# Fitting a minibinder to an MmcQ/YjbR family protein

A tryptophan sits on a helix of our target, the MmcQ/YjbR family DNA-binding protein of *Clostridioides mangenotii*. It shares the binding site with a methionine, several lysines and a loop bearing neighbouring tyrosines. Our binder, 63 residues long, meets this surface with its first and second helices.

Target sequence: MIEKYNWITEKANSLKGSNITFKEEWDAHVFKIADKMYAFIGHDNEGRDILNIKGLPEANEELRTFYKSIIPGYYSNKVHWNSILLANDDAPENNVVLDLLQESYELVFSKLTKKVRAEIEVK

Starting binder sequence: MDEEFEKIMSELEPVFDENSELQEFSVTIYKEFDEDGGMSPEVRKLLRELLRRVRRYVERKNQ

Folding the sequences together gives this model.
């Protein structure tokens, strides 16, 4: 399952301090920076492939007006997270998905302490 | 979509930003909420446990 989304996981692994772990309890691959989750790939309760990403509330709402494949975050806070239905015919182009992934990473990175951010940037 | 549940969880988002264990527990609660279609008895039980854990985290942080 995750192998068909190598283009997502390769982008995530390119981000400084980012790592991916599999969480069996969720049947999901969790993307973290400094032990904080910024995304995950898994399934909704109908088995559809989802990528959950964090964003600002107004940006999240705007994205949902442009893409039917972007819905309020499944298994996540619906104000702060969106789900992208990756296998939908109307899924955003790959470059849009990767930009959103990086924006989620940057949002979570920005909330880390100054010390932690400096440690990550040295790598 | 229970407005009370979403309000509580949204207010806790800053705590989840600080505490990864609570963040992960919140995903577990959301999974149950979405699968049950709302604020089921199991979701209510999990939410009460979450709130107890948040209170302990805040108390320990303030010591």
């Amino acid at each position: 399952m995750i192998e068909k989304y190598n283009w997502i996981t390769e982008k995530a692994n390119s981000l400084k301090g980012s790592n991916i772990t599999f969480k069996e309890e969720w049947d999901a691959h969790v993307f973290k920076i400094a032990d904080k989750m910024y995304a995950f790939i898994g399934h909704d309760n109908e088995g559809r492939d989802i990528l959950n990403i964090k964003g600002l509330p107004e940006a999240n709402e705007e994205l949902r007006t442009f893409y039917k494949s972007i819905i309020p975050g499944y298994y996540s806070n619906k104000v702060h997270w969106n789900s992208i239905l990756l296998a939908n015919d109307d899924a955003p182009e790959n470059n849009v998905v990767l930009d959103l992934l990086q924006e989620s990473y940057e949002l979570v990175f920005s909330k880390l302490t100054k010390k932690v951010r400096a440690e990550i940037e040295v790598k | 979509m229970d407005e009370e549940f979403e309000k509580i969880m949204s207010e806790l988002e800053p705590v989840f930003d600080e505490n990864s264990e609570l963040q992960e527990f919140s995903v577990t609660i959301y999974k149950e909420f979405d699968e049950d279609g709302g604020m089921s008895p199991e979701v209510r039980k999990l939410l009460r446990e979450l709130l107890r854990r948040v209170r302990r985290y805040v108390e320990r942080k303030n010591q």

Every structure and binding outcome here is a prediction, with no experimental measurement behind it. We compare each variant with the baseline, the best design up to that point.

## 1. Gln23→Glu

In what direction, if any, would Gln23→Glu move binding to the target? Upward, the prediction says.

On the binder's second helix, glutamine rests against target Met37 and hydrogen-bonds to its backbone. Glutamate keeps the packing and exchanges the hydrogen bond for salt bridges with target Lys36 and Lys54. Binder Glu13 gives up its own bridge to Lys54, but a negative charge between these lysines seems worth the trade. This variant becomes the baseline.

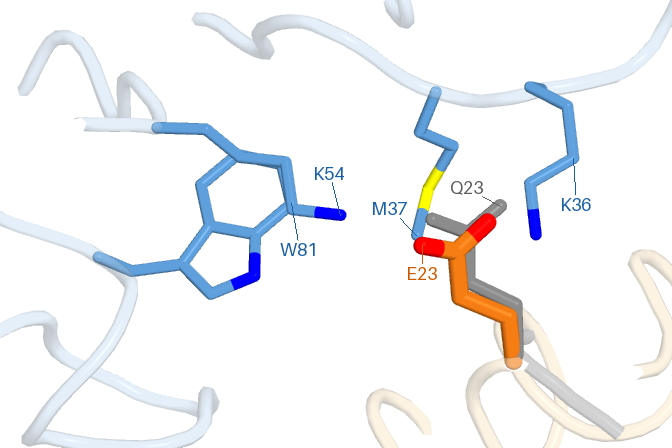
Gln23→Glu, with the old side chain in gray, the new one in orange, and target Lys36, Met37, Lys54 and Trp81 in blue. Here and below, any dashes link polar atoms that lie close in one sampled model; the description keeps to bonds found in a majority of the models.

## 2. Lys31→Met

Would Lys31→Met count as an affinity-maturing change? No, it sharply erodes predicted affinity.

Farther along the second helix, the binder's lysine lies against target Trp26 and Tyr75. Methionine offers a similarly long, flexible chain without the charge, yet the variant cannot be placed on the target with confidence. Perhaps the aromatic rings favor a nearby positive charge, though we have no reliable new contacts to check. Lys31 stays.

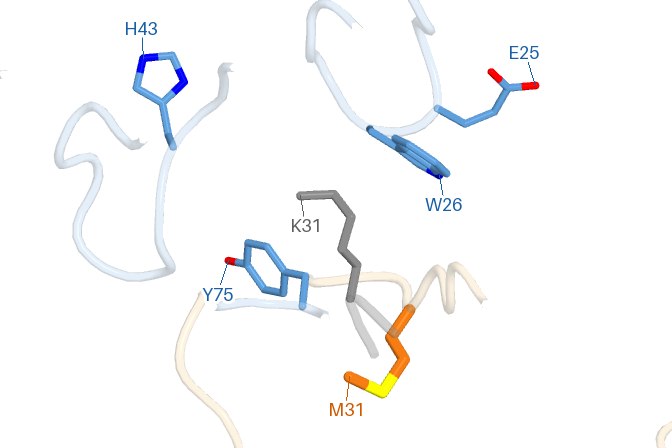
Lys31→Met, laid onto the baseline's pose, near target Glu25, Trp26, His43 and Tyr75.

## 3. Val27→Lys

Does Val27→Lys hurt binding? Yes, it is predicted to hurt.

The binder's valine, in the middle of the second helix, nestles against target Trp26 and Phe40. Lysine keeps Trp26, loses Phe40, reaches target Met37 and Trp81, and hydrogen-bonds to target Ser76. These new partners probably fail to repay the cost of drawing a charge out of water into a largely nonpolar patch. We keep valine.

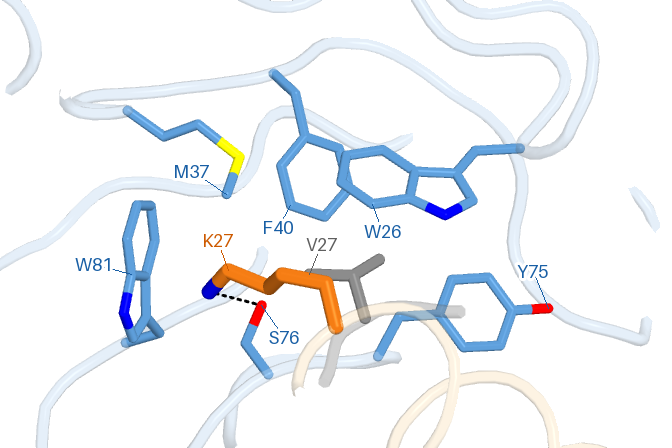
Val27→Lys among target Trp26, Met37, Phe40, Ser76 and Trp81.

## 4. Ser20→Tyr

What does Ser20→Tyr do to binding? It greatly weakens the modelled binding.

Near the start of the binder's second helix, the small serine sits against target Asp35. With tyrosine there, no dependable arrangement of the complex emerges. A reasonable inference is that the ring needs more room than this spot offers. The baseline stands.

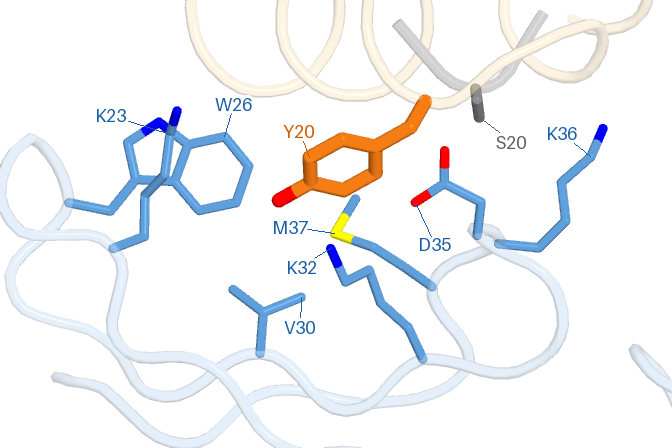
Ser20→Tyr with target residues including Lys32, Asp35, Lys36 and Met37.

## 5. Glu24→Ile

Which way, if at all, would Glu24→Ile move binding? Downward, by the computation.

This second-helix glutamate forms salt bridges with target Lys23 and Lys32 while leaning on target Trp26 and Met37. Isoleucine still touches Lys23 and Trp26, but it cannot pair with a charge and no longer reaches Met37. Nonpolar contact alone appears to be a poor replacement, so Glu24 remains.

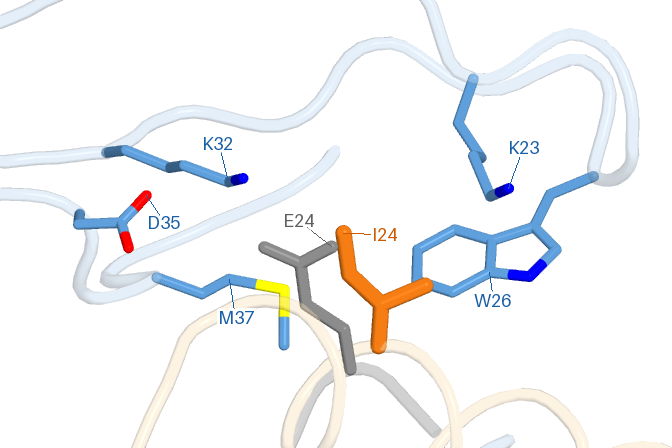
Glu24→Ile beside target Lys23, Trp26, Lys32 and Met37.

## 6. Glu6→Asp

Would Glu6→Asp mature the binder's affinity? No, affinity is expected to fall.

From the binder's first helix, glutamate reaches out to form a salt bridge with target Lys78. Aspartate has the same charge on a chain one carbon shorter, and it finds no lasting partner. Binder Asp17 also loses its bridge to target Lys54. Reach seems to matter along with charge, and we retain Glu6.

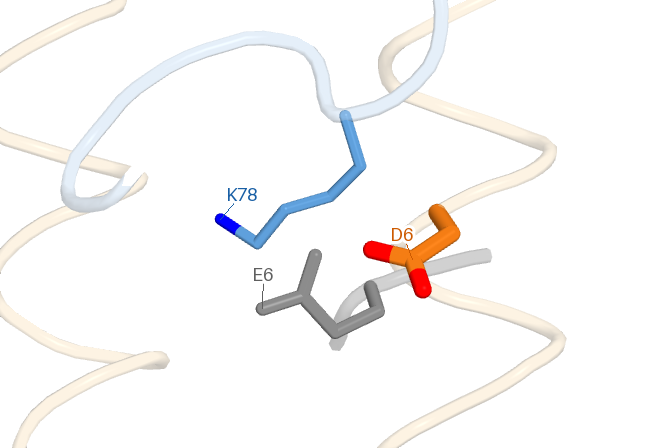
Glu6→Asp and target Lys78.

## 7. Glu24→Lys

Does binding suffer with Glu24→Lys? Yes, in the prediction it does.

Reversing this binder charge removes the salt bridges to target Lys23 and Lys32. The new lysine still lies on target Trp26 and pairs with target Asp35, but it also comes close to the positive Lys32. The lost attraction and added repulsion probably outweigh the new pairing. The baseline is unchanged.

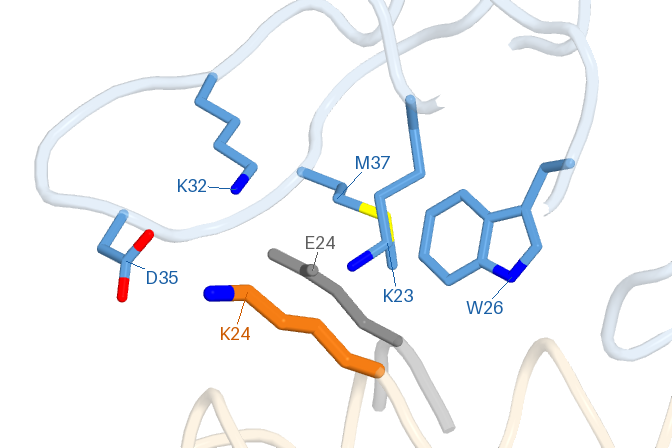
Glu24→Lys near target Lys23, Trp26, Lys32 and Asp35.

## 8. Glu24→Gly

What happens to binding with Glu24→Gly? It is predicted to weaken severely.

Glycine removes the side chain that joins the binder to target Lys23, Lys32, Trp26 and Met37, and the variant has no trustworthy bound structure. Isoleucine and lysine at least preserve contact with the tryptophan. Glycine also tends to loosen a helix, which may help explain the larger loss. Glutamate stays in place.

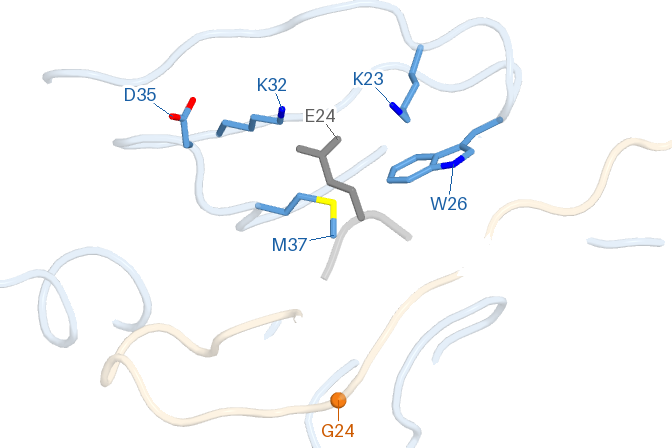
Glu24→Gly, superimposed on the baseline's pose, with target Lys23, Trp26, Lys32 and Met37.

## 9. Lys31→Trp

In what direction, if any, would Lys31→Trp shift binding? The predicted shift is downward.

We might expect an aromatic side chain to suit target Trp26 and Tyr75, which the binder's lysine touches. Yet tryptophan meets only Tyr75, and on the first helix binder Glu13 loses contact with target Asn77 and His80. The rigid ring may disturb how the binder sits. We keep lysine.

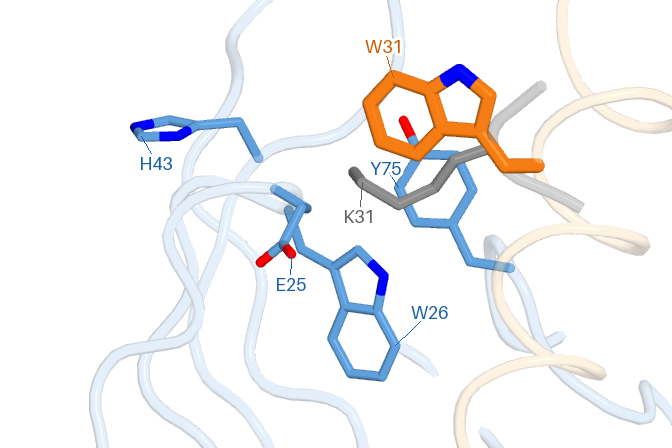
Lys31→Trp beside target Glu25, Trp26, His43 and Tyr75.

## 10. Lys31→Glu

Would we call Lys31→Glu an affinity-maturing substitution? No, it erodes the computed affinity.

Glutamate touches target Trp26 and Tyr75 just as lysine does, so the local contacts do not explain the result. An acid may be less welcome near those rings and target Glu25. Losses elsewhere could also contribute, as binder Glu6 gives up its bridge to target Lys78 and binder Val27 leaves target Phe40. The substitution is set aside.

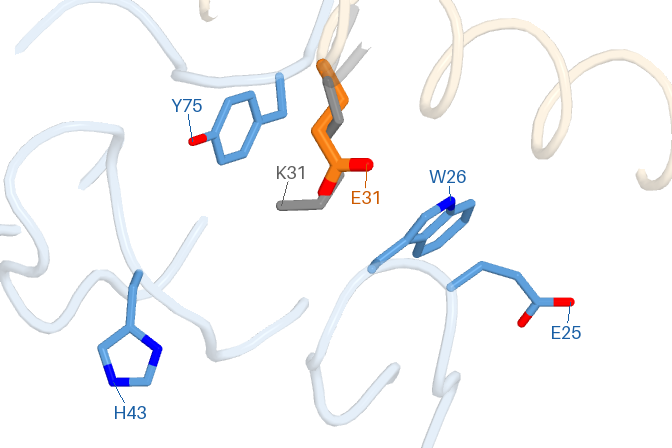
Lys31→Glu with target Glu25, Trp26, His43 and Tyr75.

## 11. Glu23→Asp

Does Glu23→Asp hurt binding? No, predicted binding is essentially unchanged.

The binder's shorter acid keeps the salt bridge to target Lys36 and the packing against target Met37, but lets go of target Lys54. Meanwhile, binder Asp17 gains a bridge to target Lys111, which may compensate. Either acid seems to serve here, and with no clear gain the baseline keeps Glu23.

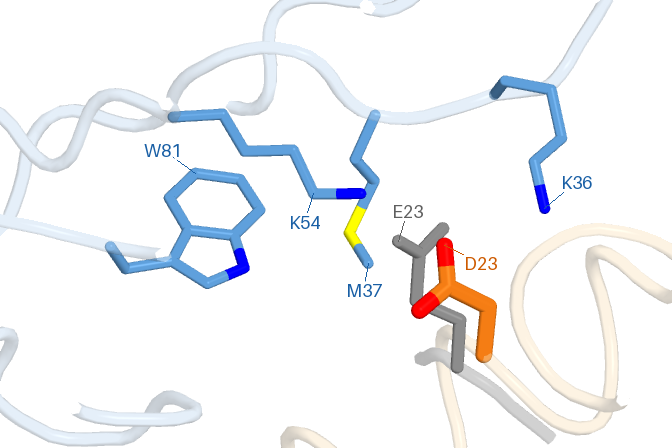
Glu23→Asp near target Lys36, Met37, Lys54 and Trp81.

## 12. Lys31→Asn

What does Lys31→Asn do to binding? It weakens it, according to the prediction.

Asparagine stays against target Tyr75 but falls short of target Trp26, and binder Asp17 loses its bridge to target Lys54. Taken with methionine, tryptophan and glutamate, this suggests that the position favors length, flexibility and positive charge together. Lysine is carried forward.

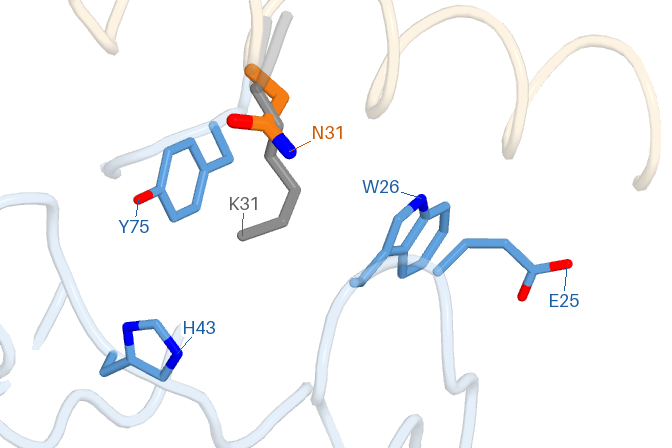
Lys31→Asn alongside target Glu25, Trp26, His43 and Tyr75.

## 13. Ser20→Ala

Where, if anywhere, would Ser20→Ala take binding? Upward, as modelled.

Alanine rests against target Asp35 just as serine does, so that contact alone gives no explanation. Elsewhere, binder Phe16 gains a backbone hydrogen bond with target Lys36 and binder Asp17 a salt bridge with target Lys111, although binder Glu6 loses its bridge to target Lys78.

Those gains also appear in the Lys31→Glu variant, so we should be wary of crediting them. Alanine favors a helix more than serine does and avoids tyrosine's bulk, which may be the better explanation. Ala20 joins Glu23 in the new baseline.

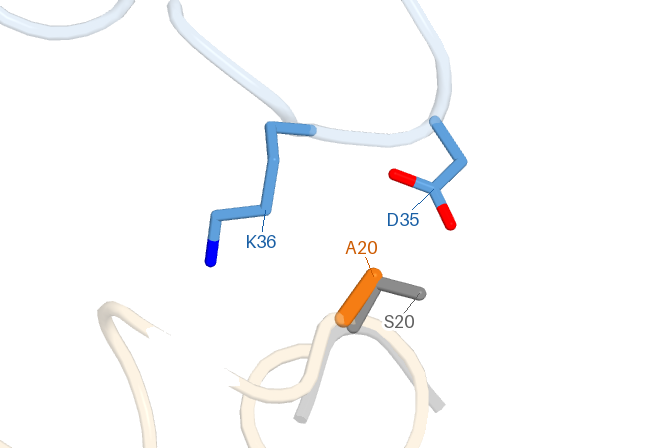
Ser20→Ala next to target Asp35 and Lys36.

## 14. Tyr30→Gln

Would Tyr30→Gln be considered an affinity-maturing change? Yes, it is predicted to mature affinity.

The binder's second-helix tyrosine lies along the target loop at Tyr75, Ser76 and Asn77, hydrogen-bonding to the last of these. Glutamine keeps only the packing with Tyr75 and Ser76. On the first helix, however, binder Ser10 now touches target Val79 and forms a backbone hydrogen bond with target His80. The slimmer side chain may let the helices settle more comfortably against this loop. Gln30 enters the baseline.

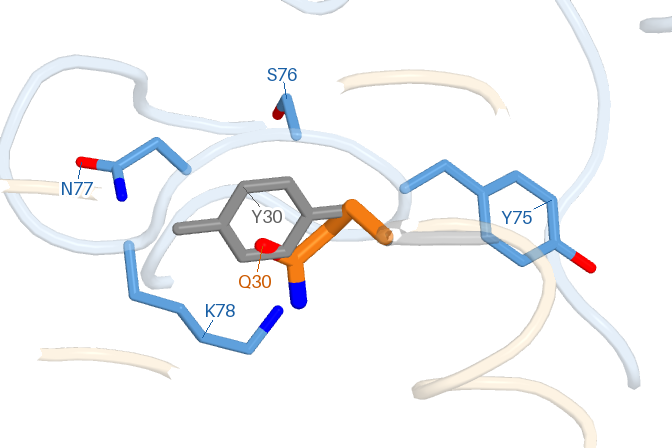
Tyr30→Gln beside target Tyr75, Ser76, Asn77 and Lys78.

## 15. Asp17→Gln

Is binding hurt by Asp17→Gln? Yes, the computed binding is weaker.

At the end of the binder's first helix, aspartate forms salt bridges with target Lys54 and Lys111. Glutamine still touches Lys111 and makes a backbone hydrogen bond with target Lys36, but the bridges vanish, and binder Ala20 parts from target Asp35. These lysines apparently prefer an acid to a neutral amide. We keep Asp17.

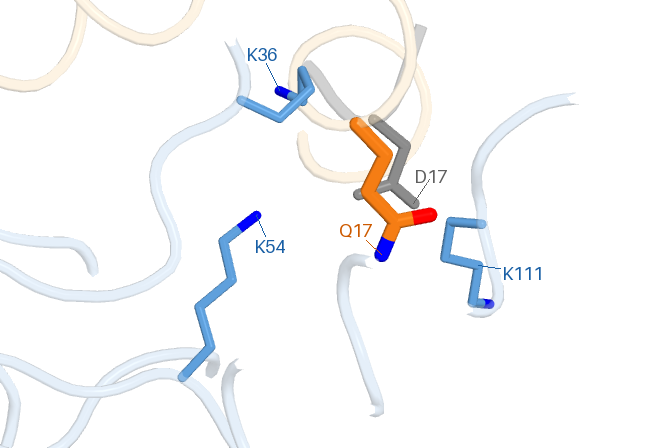
Asp17→Gln among target Lys36, Lys54 and Lys111.

## 16. Asp34→Thr

What effect does Asp34→Thr have on binding? It weakens predicted binding by a wide margin.

Late in the binder's second helix, aspartate lies against target Tyr74 and Tyr75, hydrogen-bonds to the Tyr75 backbone and forms a salt bridge with target Lys78. Threonine retains only the packing. Binder Glu6 and Ser10 also lose their hold on the same loop, suggesting that the aspartate's polar contacts secure this whole end of the interface. Asp34 stays.

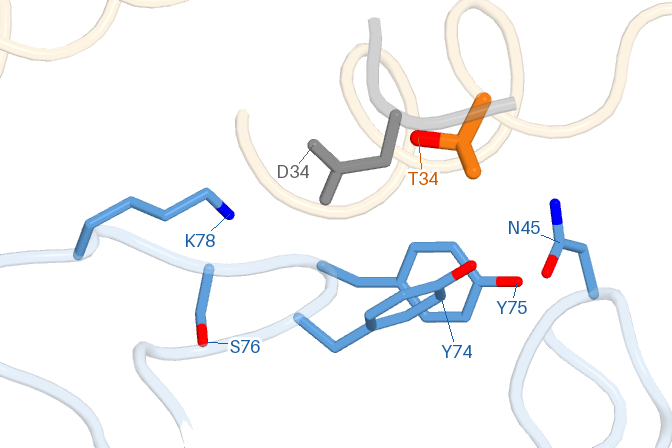
Asp34→Thr with target Tyr74, Tyr75, Ser76 and Lys78.

## What does this target want from a binder?

The best design overall combines Gln23→Glu, Ser20→Ala and Tyr30→Gln. It is predicted to bind far better than the starting design, and its interface is modelled with confidence.

Final binder sequence: MDEEFEKIMSELEPVFDENAELEEFSVTIQKEFDEDGGMSPEVRKLLRELLRRVRRYVERKNQ

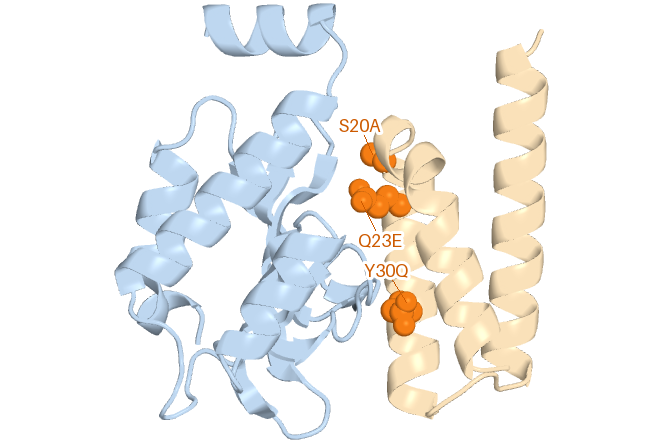
The whole final complex, with the target in pale blue, the binder in pale orange and the substituted side chains Ala20, Glu23 and Gln30 as orange spheres.

The predictions favor acids facing the target's lysines. Binder Asp17 pairs with target Lys54 and Lys111, binder Glu23 with target Lys36 and Lys54, and binder Glu24 with target Lys23 and Lys32. Binder Asp34 holds target Lys78 and the backbone of the tyrosine loop. Either acid suits binder position 23, whereas position 6 does better with the longer glutamate.

Around the target's Trp26, they favor a compact nonpolar valine at binder position 27 and a lysine at 31 that also reaches target Tyr75. Binder position 20 does best with small, helix-friendly alanine, and position 30 does better with glutamine than with tyrosine.

They disfavor removing the acids at binder positions 17, 24 and 34, putting lysine at 27, and every tested replacement of Lys31. The steepest predicted losses come from bulky tyrosine at 20, glycine at 24, methionine at 31 and threonine at 34.